# Antibody substitutions against a phage tail assembly chaperone

The target is the phage tail assembly chaperone protein (TAC) from Lysinibacillus.

Target sequence: MAEKVITINDKEVVFKITGQTPLMYRSMFAGADFLKDFMNLEKSQSAGIAFESIEFYQMVYCLAKKGNPEIPDMDAWLDSFDEGFPIMDIFPEILPLIQANFSVAPKKKPTRSKK

Starting antibody Fv, numbered sequentially along each chain: VH: DVQLQESGPSLVKPSQTLSLTCSVTGDTSTVIQSSWIRKFPGNRLEYMGYVTLLGNTYYNPSLKSRISITRDTSKNQYYLDLNSVTTEDTATYYCANDFSMYWGQGTLVTVSA VL: DIVLTQSPATLSVTPGNSVSLSCRASQSVKPFLHWYQQKSHESPRLLIKYASRRESGIPSRFRGRGRGTRFRLSINSVETEDFGMYFCQQLSSSNYTFGGGTKLEIK

The two are predicted to dock like this:
């Protein structure tokens, strides 16, 4: 579980990622695959690909909705930023947050067998 | 904030491989893209390529198959290897992160016999 | 590759006067263009990101404008510390090409 607070247009926005994020993303976006979309985006990092990708906007919204369930739907939320949503500034902040969560797997050590 | 520092030889002979290291310190958990850029005599800047957090690469077509950019996340280091150098590769080499927003101080590499 | 053409190559100015530097792209780069200042023996310093957004710590006399293929960097009331090289860079495609630079020098 990871969380990051970013100030956007003098608003604090909470971005949160948990083990449920892939399921939440799939539910929100017609069966989309969070990890697949992340891997594709990571592979092609030009501004024309990264900053105009609907998949990145969807990932950003999913993390923001987890951080604050009271935000409106994605279109209304993105429109709520008076000077436009600064996707280009958000990309370097959010990508490592996603990577860190998926690069750490819980270790479960058996303590002992019980009969 | 991140800090970048280039290191490696300042003199390389023609036909050899130029190998440089970029050491990154500070908040290294936020670096998403590591680039190499060089400045030729006469103030021309050339973008050489990048490596991403997951190891995906892009290389300037003008460098063709001579270039390799790699990273060692355990050491917070990124590497440039440029094969078969000539005197035309004499330049100041910079490492830069995250869409060229953070730059190292640069290191002059001279290619001469 | 996207070619960036900067003009003029050299611009001589008396401190206190204002200047405008041009960067033209061979095809649209939308707002994905950065401006840098580079003084002798220093690394490039990011001034303006994404055509018009001034980087933190950059004086307000630096202003960027433009989109598509035509971009300008304005410096109002040039100060002595502003002399040096200025470069534009596009980030619309993965080959993040630079312009040839404009040298700003004292008249």
């Amino acid at each position: 579980m990871a969380e990051k607070v970013i100030t956007i247009n003098d608003k604090e926005v909470v971005f949160k990622i948990t083990g449920q994020t892939p399921l939440m993303y799939r539910s929100m976006f017609a069966g989309a695959d969070f990890l697949k979309d992340f891997m594709n985006l990571e592979k092609s990092q030009s501004a024309g690909i990264a900053f105009e990708s609907i998949e990145f906007y969807q990932m950003v919204y999913c993390l923001a909705k987890k951080g604050n369930p009271e935000i409106p739907d994605m279109d209304a939320w993105l429109d709520s930023f008076d000077e436009g949503f600064p996707i280009m500034d958000i990309f370097p902040e959010i990508l490592p947050l996603i990577q860190a969560n998926f690069s750490v797997a819980p270790k479960k050590k058996p303590t002992r067998s019980k009969k | 904030d991140v800090q970048l520092q280039e290191s490696g030889p300042s003199l390389v002979k023609p036909s050899q491989t130029l190998s440089l290291t970029c050491s990154v310190t500070g908040d290294t958990s936020t670096v998403i893209q590591s680039s190499w850029i060089r400045k030729f005599p006469g103030n021309r800047l050339e973008y050489m390529g990048y490596v991403t957090l997951l190891g995906n690469t892009y290389y300037n077509p003008s460098l063709k198959s001579r270039i390799s950019i790699t990273r060692d996340t355990s050491k917070n280091q990124y590497y440039l290897d440029l094969n078969s150098v000539t005197t035309e590769d004499t330049a100041t080499y910079y490492c830069a992160n995250d869409f060229s927003m953070y730059w190292g101080q640069g290191t002059l590499v001279t290619v001469s016999a | 590759d996207i070619v960036l053409t900067q003009s003029p190559a050299t611009l001589s100015v008396t401190p206190g006067n204002s200047v405008s530097l041009s960067c033209r792209a061979s095809q649209s780069v939308k707002p994905f263009l950065h401006w840098y200042q580079q003084k002798s023996h220093e690394s490039p310093r990011l001034l303006i990101k994404y055509a018009s957004r001034r980087e933190s710590g950059i004086p307000s006399r630096f202003r960027g404008r433009g989109r598509g293929t035509r971009f300008r960097l304005s410096i109002n009331s040039v100060e002595t510390e502003d002399f040096g090289m200025y470069f534009c860079q596009q980030l619309s495609s993965s080959n993040y090409t630079f312009g040839g630079g404009t040298k700003l020098e004292i008249k």

All structures and binding effects here are model predictions, and experiments might show something different.

## Heavy-chain L53M, light-chain S92Y

Heavy-chain L53 (CDR-H2) touches target Q99 and hydrogen-bonds through its backbone to E42. Light-chain S92 (CDR-L3) pairs backbones with target G48. How is this variant expected to bind relative to the reference, the best design so far?

Prediction: Likely better, and it becomes the reference. Both backbone bonds persist. Methionine adds packing on target E42, L95 and P96, while tyrosine packs on G48 and E52 and bonds to E52 and, through its backbone, S46. Either may help by covering more surface.

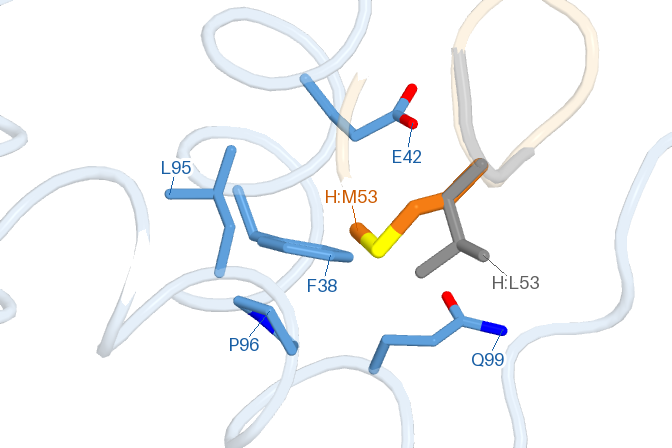
Heavy-chain L53M near target E42, L95, P96 and Q99, with the old side chain (gray) overlaid on the new pose, the new one orange and the target blue. Each close-up shows one of several predicted models, with close polar atoms joined by dashes; the description keeps to bonds found in a majority of the models.

## Heavy-chain L54F, light-chain L91S and S93Y

Heavy-chain L54 (CDR-H2) nestles against target F38, E42, Q99, V104 and P106. In CDR-L3, L91 pairs backbones with target A47, and S93 grazes S46. Would these substitutions compromise the binder's hold?

Prediction: Yes, likely severely, so the reference stays. No reliable pose emerges. Phenylalanine may crowd the leucine's site, though the other substitutions could contribute.

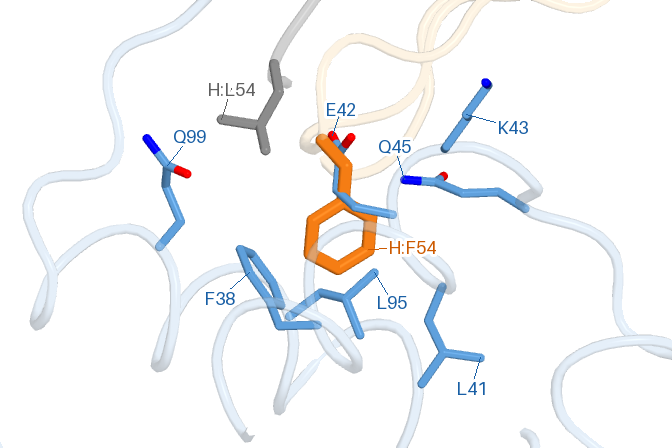
Heavy-chain L54F overlaid on the reference pose near target F38, E42 and Q99.

## Light-chain L91Q, S94K and Y96E

In CDR-L3, L91 bonds to target A47, S94 brushes Q45 and S46, and Y96 rests on S46 while bonding to the Q45 backbone. Does this variant bind more tightly than the reference?

Prediction: No, far less tightly, and it is dropped. Its placement is uncertain, but losing the tyrosine ring and adding charges beside these uncharged target residues are plausible costs.

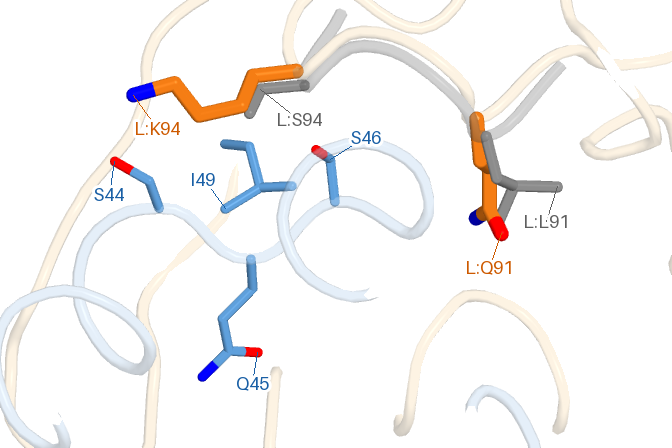
Light-chain L91Q and S94K overlaid on the reference pose near target S44, Q45 and S46.

## Heavy-chain Y50R, light-chain F32L and S93N

Heavy-chain Y50 (CDR-H2) bonds to the target's Q45 backbone. Light-chain F32 (CDR-L1) contacts target A47, F51 and M88, and S93 grazes S46. What binding outcome is expected?

Prediction: Likely comparable to the reference, which is retained. Arginine bonds to the target's S44 backbone instead, leucine keeps A47 and F51 but loses M88, and asparagine still skims S46. Similar contacts may largely replace the old ones.

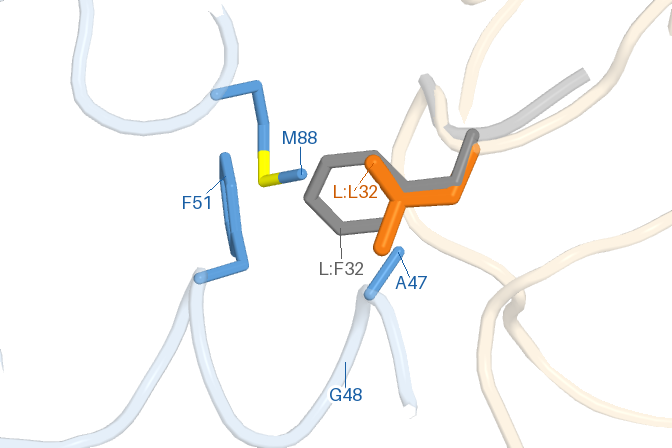
Light-chain F32L beside target A47, G48, F51 and M88.

## Heavy-chain N56Y, light-chain Y50L and Y92S

Heavy-chain N56 (CDR-H2) hydrogen-bonds to target E42 and K107 and touches K43. Light-chain Y50 (CDR-L2) lies on target M88, and Y92 engages S46, G48 and E52. Would this variant loosen the hold?

Prediction: Yes, probably, and it is set aside. Heavy-chain Y56 packs on target E42 and K43 without the hydrogen bonds. Light-chain L50 still reaches M88, while S92 keeps only backbone bonds. The lost polar contacts and ring packing may account for the decline.

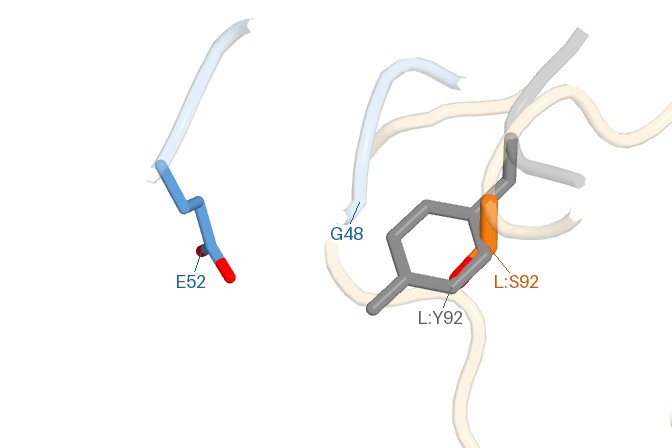
Light-chain Y92S beside target G48 and E52.

## Heavy-chain Y50R and L54F, light-chain Y92V

Heavy-chain Y50 bonds to target Q45, and L54 sits against F38 and E42. Light-chain Y92 covers target G48 and E52. Is binding tighter than with the reference?

Prediction: No, much weaker, with no dependable pose, so nothing carries forward. Y50R appeared earlier in a comparable variant, which shifts suspicion to L54F or Y92V.

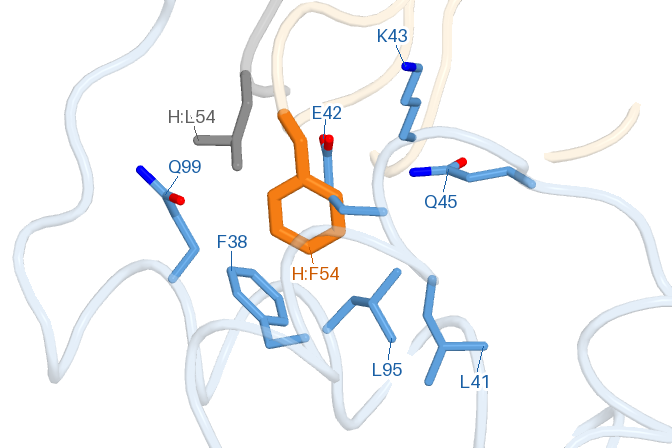
Heavy-chain L54F overlaid on the reference pose near target F38, E42 and Q99.

## Heavy-chain Y58N, light-chain L91Y and S94D

Heavy-chain Y58 (CDR-H2) has no lasting target contact. Light-chain L91 pairs backbones with target A47, and S94 brushes Q45 and S46. How should this variant compare with the reference?

Prediction: Likely improved, making it the new reference. Light-chain Y91 keeps the backbone bond and adds packing on target A47 and M88, while D94 hydrogen-bonds to S46. A ring against nonpolar side chains and an acceptor beside a polar loop both seem suitable. Heavy-chain N58 makes no steady contact.

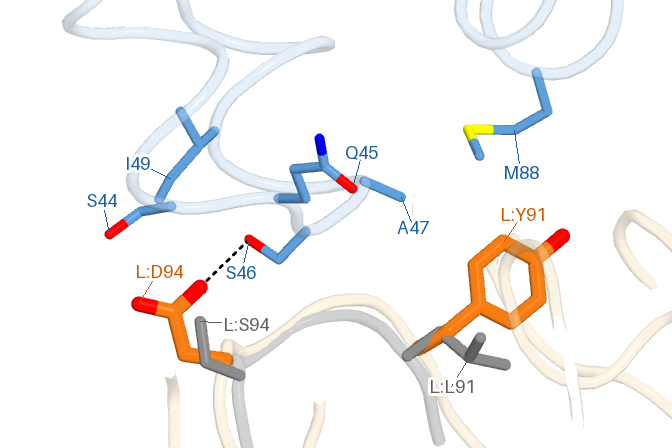
Light-chain L91Y and S94D near target S46, A47 and M88.

## Heavy-chain L54N, light-chain R53H and Y92W

Heavy-chain L54 packs on target F38, E42 and V104. Light-chain R53 (CDR-L2) grazes target E83 and D89, and Y92 covers G48 and bonds to E52. Would these substitutions compromise the hold?

Prediction: Yes, likely greatly, and the reference stands. The complex cannot be placed reliably. Polar asparagine may suit target F38 and V104 poorly, although the light-chain changes could also matter.

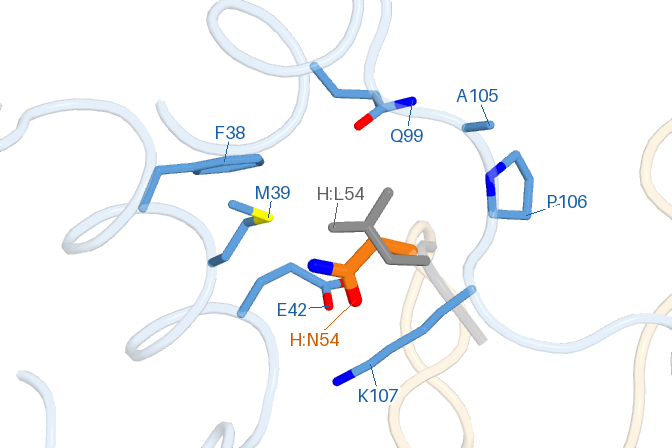
Heavy-chain L54N overlaid on the reference pose near target F38, E42 and P106.

## Heavy-chain G55L, D98N and M101K

G55 (CDR-H2), D98 and M101 (both CDR-H3) have no steady contact with the target. Does this variant bind more tightly than the reference?

Prediction: Yes, more tightly, and it takes over as the reference. Leucine packs on target P106, K108, K109 and P110, plausibly using proline rings and lysine methylenes as a nonpolar surface. Heavy-chain N98 skims target P92, and K101 makes no lasting contact. Elsewhere, light-chain K49 gains a salt bridge to target D89, and Y50 reaches P86. The added positive charge might also suit the target's acidic residues.

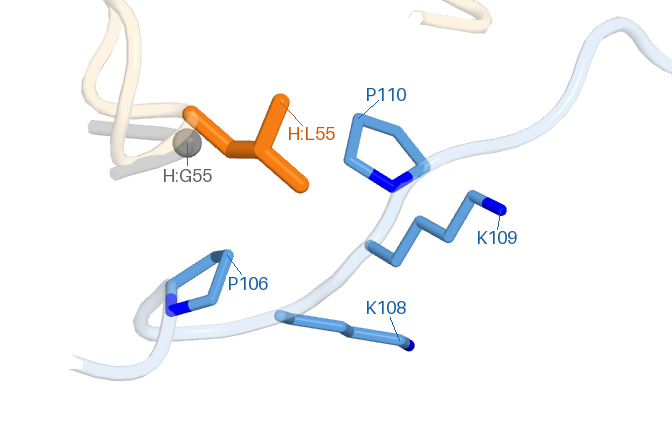
Heavy-chain G55L beside target P106, K108, K109 and P110.

## Heavy-chain L54W and L55I, light-chain K49H

Heavy-chain L54 contacts target F38, E42, V104 and P106, and L55 lies along P106 and K108 to P110. Light-chain framework residue K49 pairs with target D89. What is the expected effect on binding?

Prediction: Likely much impaired, so the reference remains. No trustworthy pose results. Tryptophan may fit poorly, and mostly neutral histidine is a weak stand-in for lysine in a salt bridge.

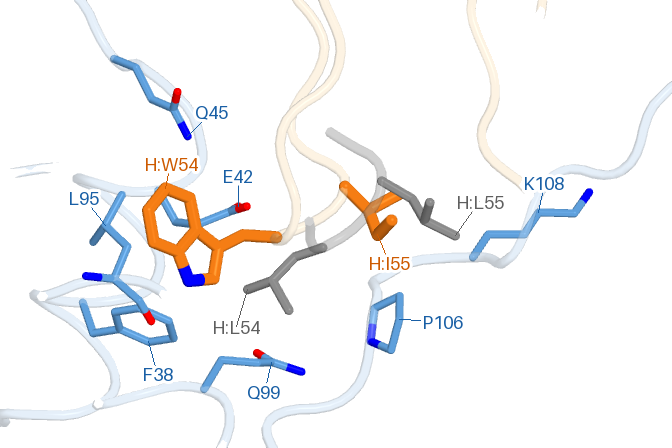
Heavy-chain L54W and L55I overlaid on the reference pose near target F38, E42, P106 and K108.

## Heavy-chain L54A, light-chain Y50W

Heavy-chain L54 packs on target F38, E42, V104 and P106, with backbone bonds to E42 and K107. Light-chain Y50 lies on target P86, M88 and D89 and hydrogen-bonds to the latter two. Would this pair weaken the hold?

Prediction: Yes, probably by a wide margin, and it is discarded. Alanine retains only the backbone bond to target E42, and tryptophan only the packing on M88. Alanine seems too short to fill the site, while tryptophan lacks tyrosine's hydroxyl.

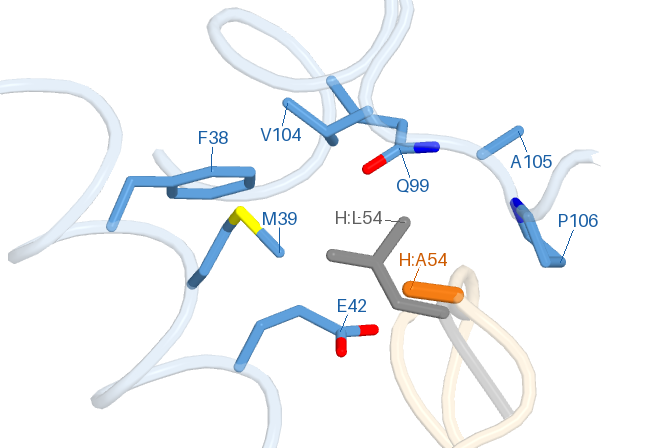
Heavy-chain L54A near target F38, E42, V104 and P106.

## Heavy-chain M53L, light-chain R53Q and D94S

Heavy-chain M53 packs on target E42, L95, P96 and Q99. Light-chain R53 skims target N9, G84 and P86, while D94 bonds to S44 and S46. Does this variant outbind the reference?

Prediction: No, it binds less tightly and is not kept. Leucine holds only the backbone bond to target E42, serine loses the hydrogen bonds, and glutamine grazes E83. Methionine's reach and aspartate's carboxylate are probably the main losses.

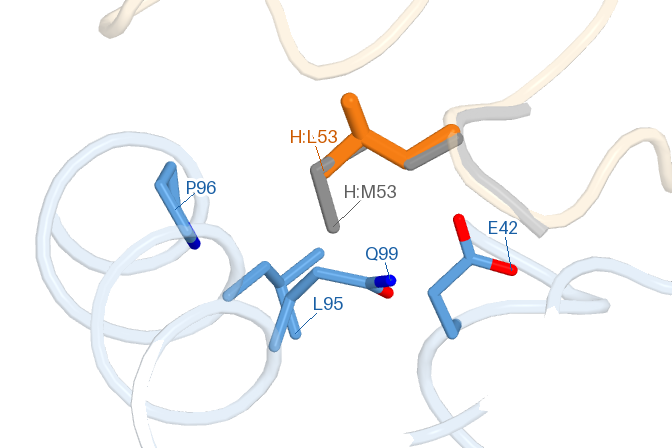
Heavy-chain M53L near target E42, L95, P96 and Q99.

## Light-chain K49H, Y50L and Y92N

K49 forms a salt bridge with target D89, Y50 engages P86, M88 and D89, and Y92 covers G48 while making backbone bonds to S46 and G48. How is this variant expected to fare?

Prediction: Likely impaired, leaving the reference unchanged. Histidine and leucine touch only target M88, and asparagine keeps just the G48 backbone bond. Losing the polar partners of D89 is a likely cost, as is the reduced ring packing.

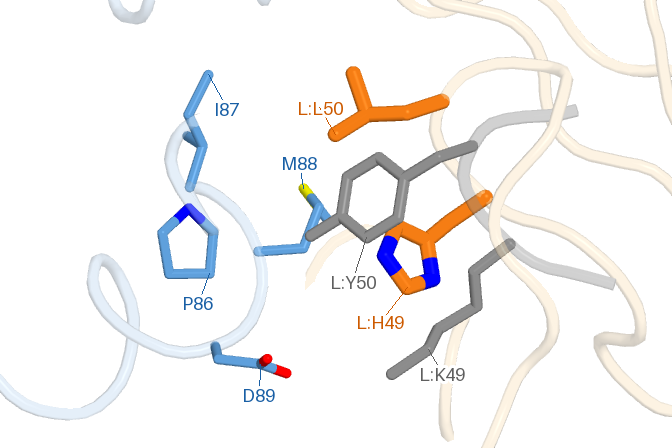
Light-chain Y50L and K49H near target P86, I87, M88 and D89.

## Heavy-chain L54Y, light-chain Y50D and Y91M

Heavy-chain L54 rests against target F38, E42, V104 and P106. Light-chain Y50 bonds to target D89, and both it and Y91 touch M88. Would these substitutions compromise the hold?

Prediction: Yes, likely sharply, so the reference stays. The pose is unresolved. Aspartate could repel target D89, and tyrosine may not fit the leucine's site.

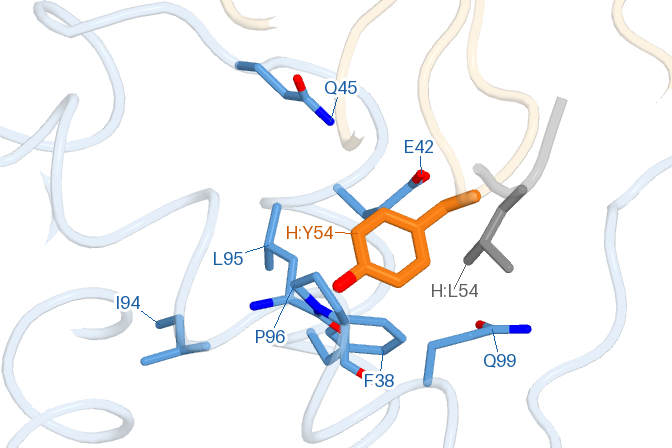
Heavy-chain L54Y overlaid on the reference pose near target F38, E42 and Q99.

## Heavy-chain M53L and L55G, light-chain D94S

Heavy-chain M53 contacts target E42, L95, P96 and Q99, and L55 covers P106 and K108 to P110. Light-chain D94 bonds to target S44 and S46. Is this variant tighter than the reference?

Prediction: No, far weaker, and it is dropped. Leucine keeps target Q99 and the E42 backbone bond, glycine loses contact, and serine merely brushes S46. M53L and D94S cost less when combined with light-chain R53Q, suggesting that heavy-chain L55 matters.

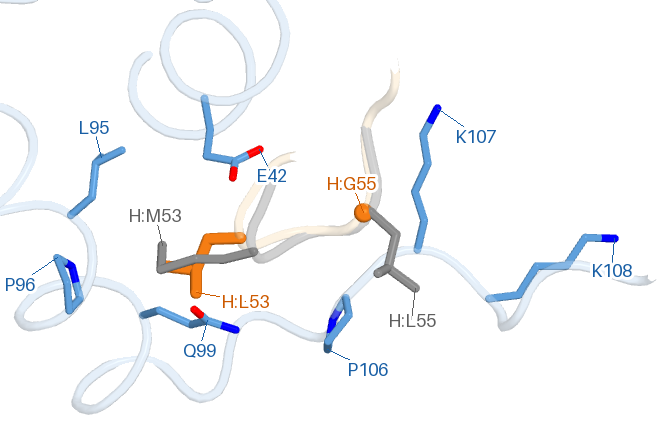
Heavy-chain M53L and L55G near target E42, Q99, P106 and K108.

## Heavy-chain T52H and L54S, light-chain S93N

Heavy-chain T52 (CDR-H2) packs on and hydrogen-bonds to target E42, which L54 touches along with F38, V104 and P106. Light-chain S93 grazes target S46. What binding outcome is expected?

Prediction: Likely far poorer, with no reliable pose, and the reference stands. S93N appeared in a comparable variant, so the likelier causes are histidine crowding target E42 or serine giving up nonpolar packing.

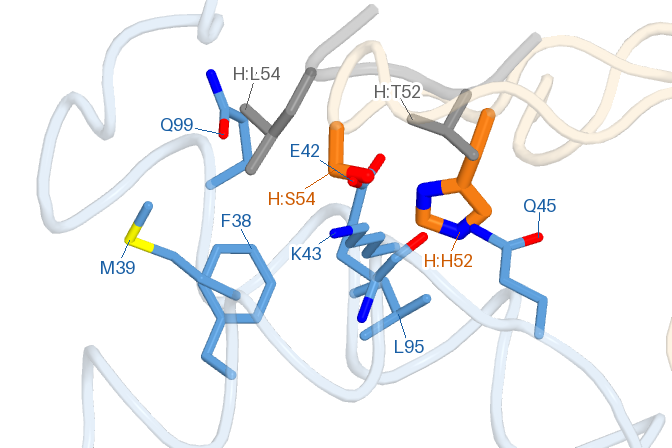
Heavy-chain L54S and T52H overlaid on the reference pose near target F38, E42 and Q45.

## What the target wants from a binder

The best design carries heavy-chain L53M, G55L, Y58N, D98N and M101K with light-chain L91Y, S92Y and S94D. It is predicted to bind far better than the start, with a confidently modelled interface.

Final sequence: VH: DVQLQESGPSLVKPSQTLSLTCSVTGDTSTVIQSSWIRKFPGNRLEYMGYVTMLLNTNYNPSLKSRISITRDTSKNQYYLDLNSVTTEDTATYYCANNFSKYWGQGTLVTVSA VL: DIVLTQSPATLSVTPGNSVSLSCRASQSVKPFLHWYQQKSHESPRLLIKYASRRESGIPSRFRGRGRGTRFRLSINSVETEDFGMYFCQQYYSDNYTFGGGTKLEIK

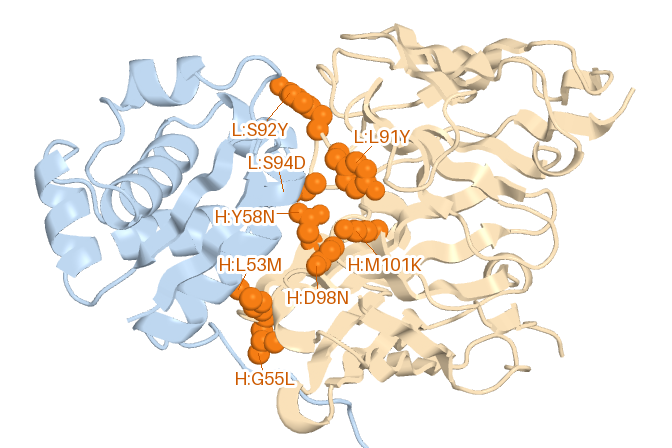
The final complex, with the target pale blue, the binder pale orange and the substituted side chains as orange spheres.

Substitutions always came in groups, so individual preferences are inferences. On the heavy chain, the predictions favor a nonpolar run in CDR-H2: flexible M53 reaching target L95 and P96, L54 against F38 and V104, and L55 along P106 to P110. Small polar T52 and N56 hydrogen-bond to target E42. Heavy-chain I32 and F99, never varied, pack around target F91.

On the light chain, they favor tyrosines at 91 and 92, which add ring packing to backbone bonds with target A47 and G48. Aspartate at 94 and tyrosine at 96 bond to the target's S44 to S46 loop, while lysine at 49 and tyrosine at 50 partner D89.

Above all, the predictions argue against replacing heavy-chain L54: every variant that did so, whether with an aromatic, small or polar residue, is expected to bind far worse. They also disfavor returning heavy-chain 55 to glycine or stripping hydrogen-bonding and charged partners from target E42 and D89.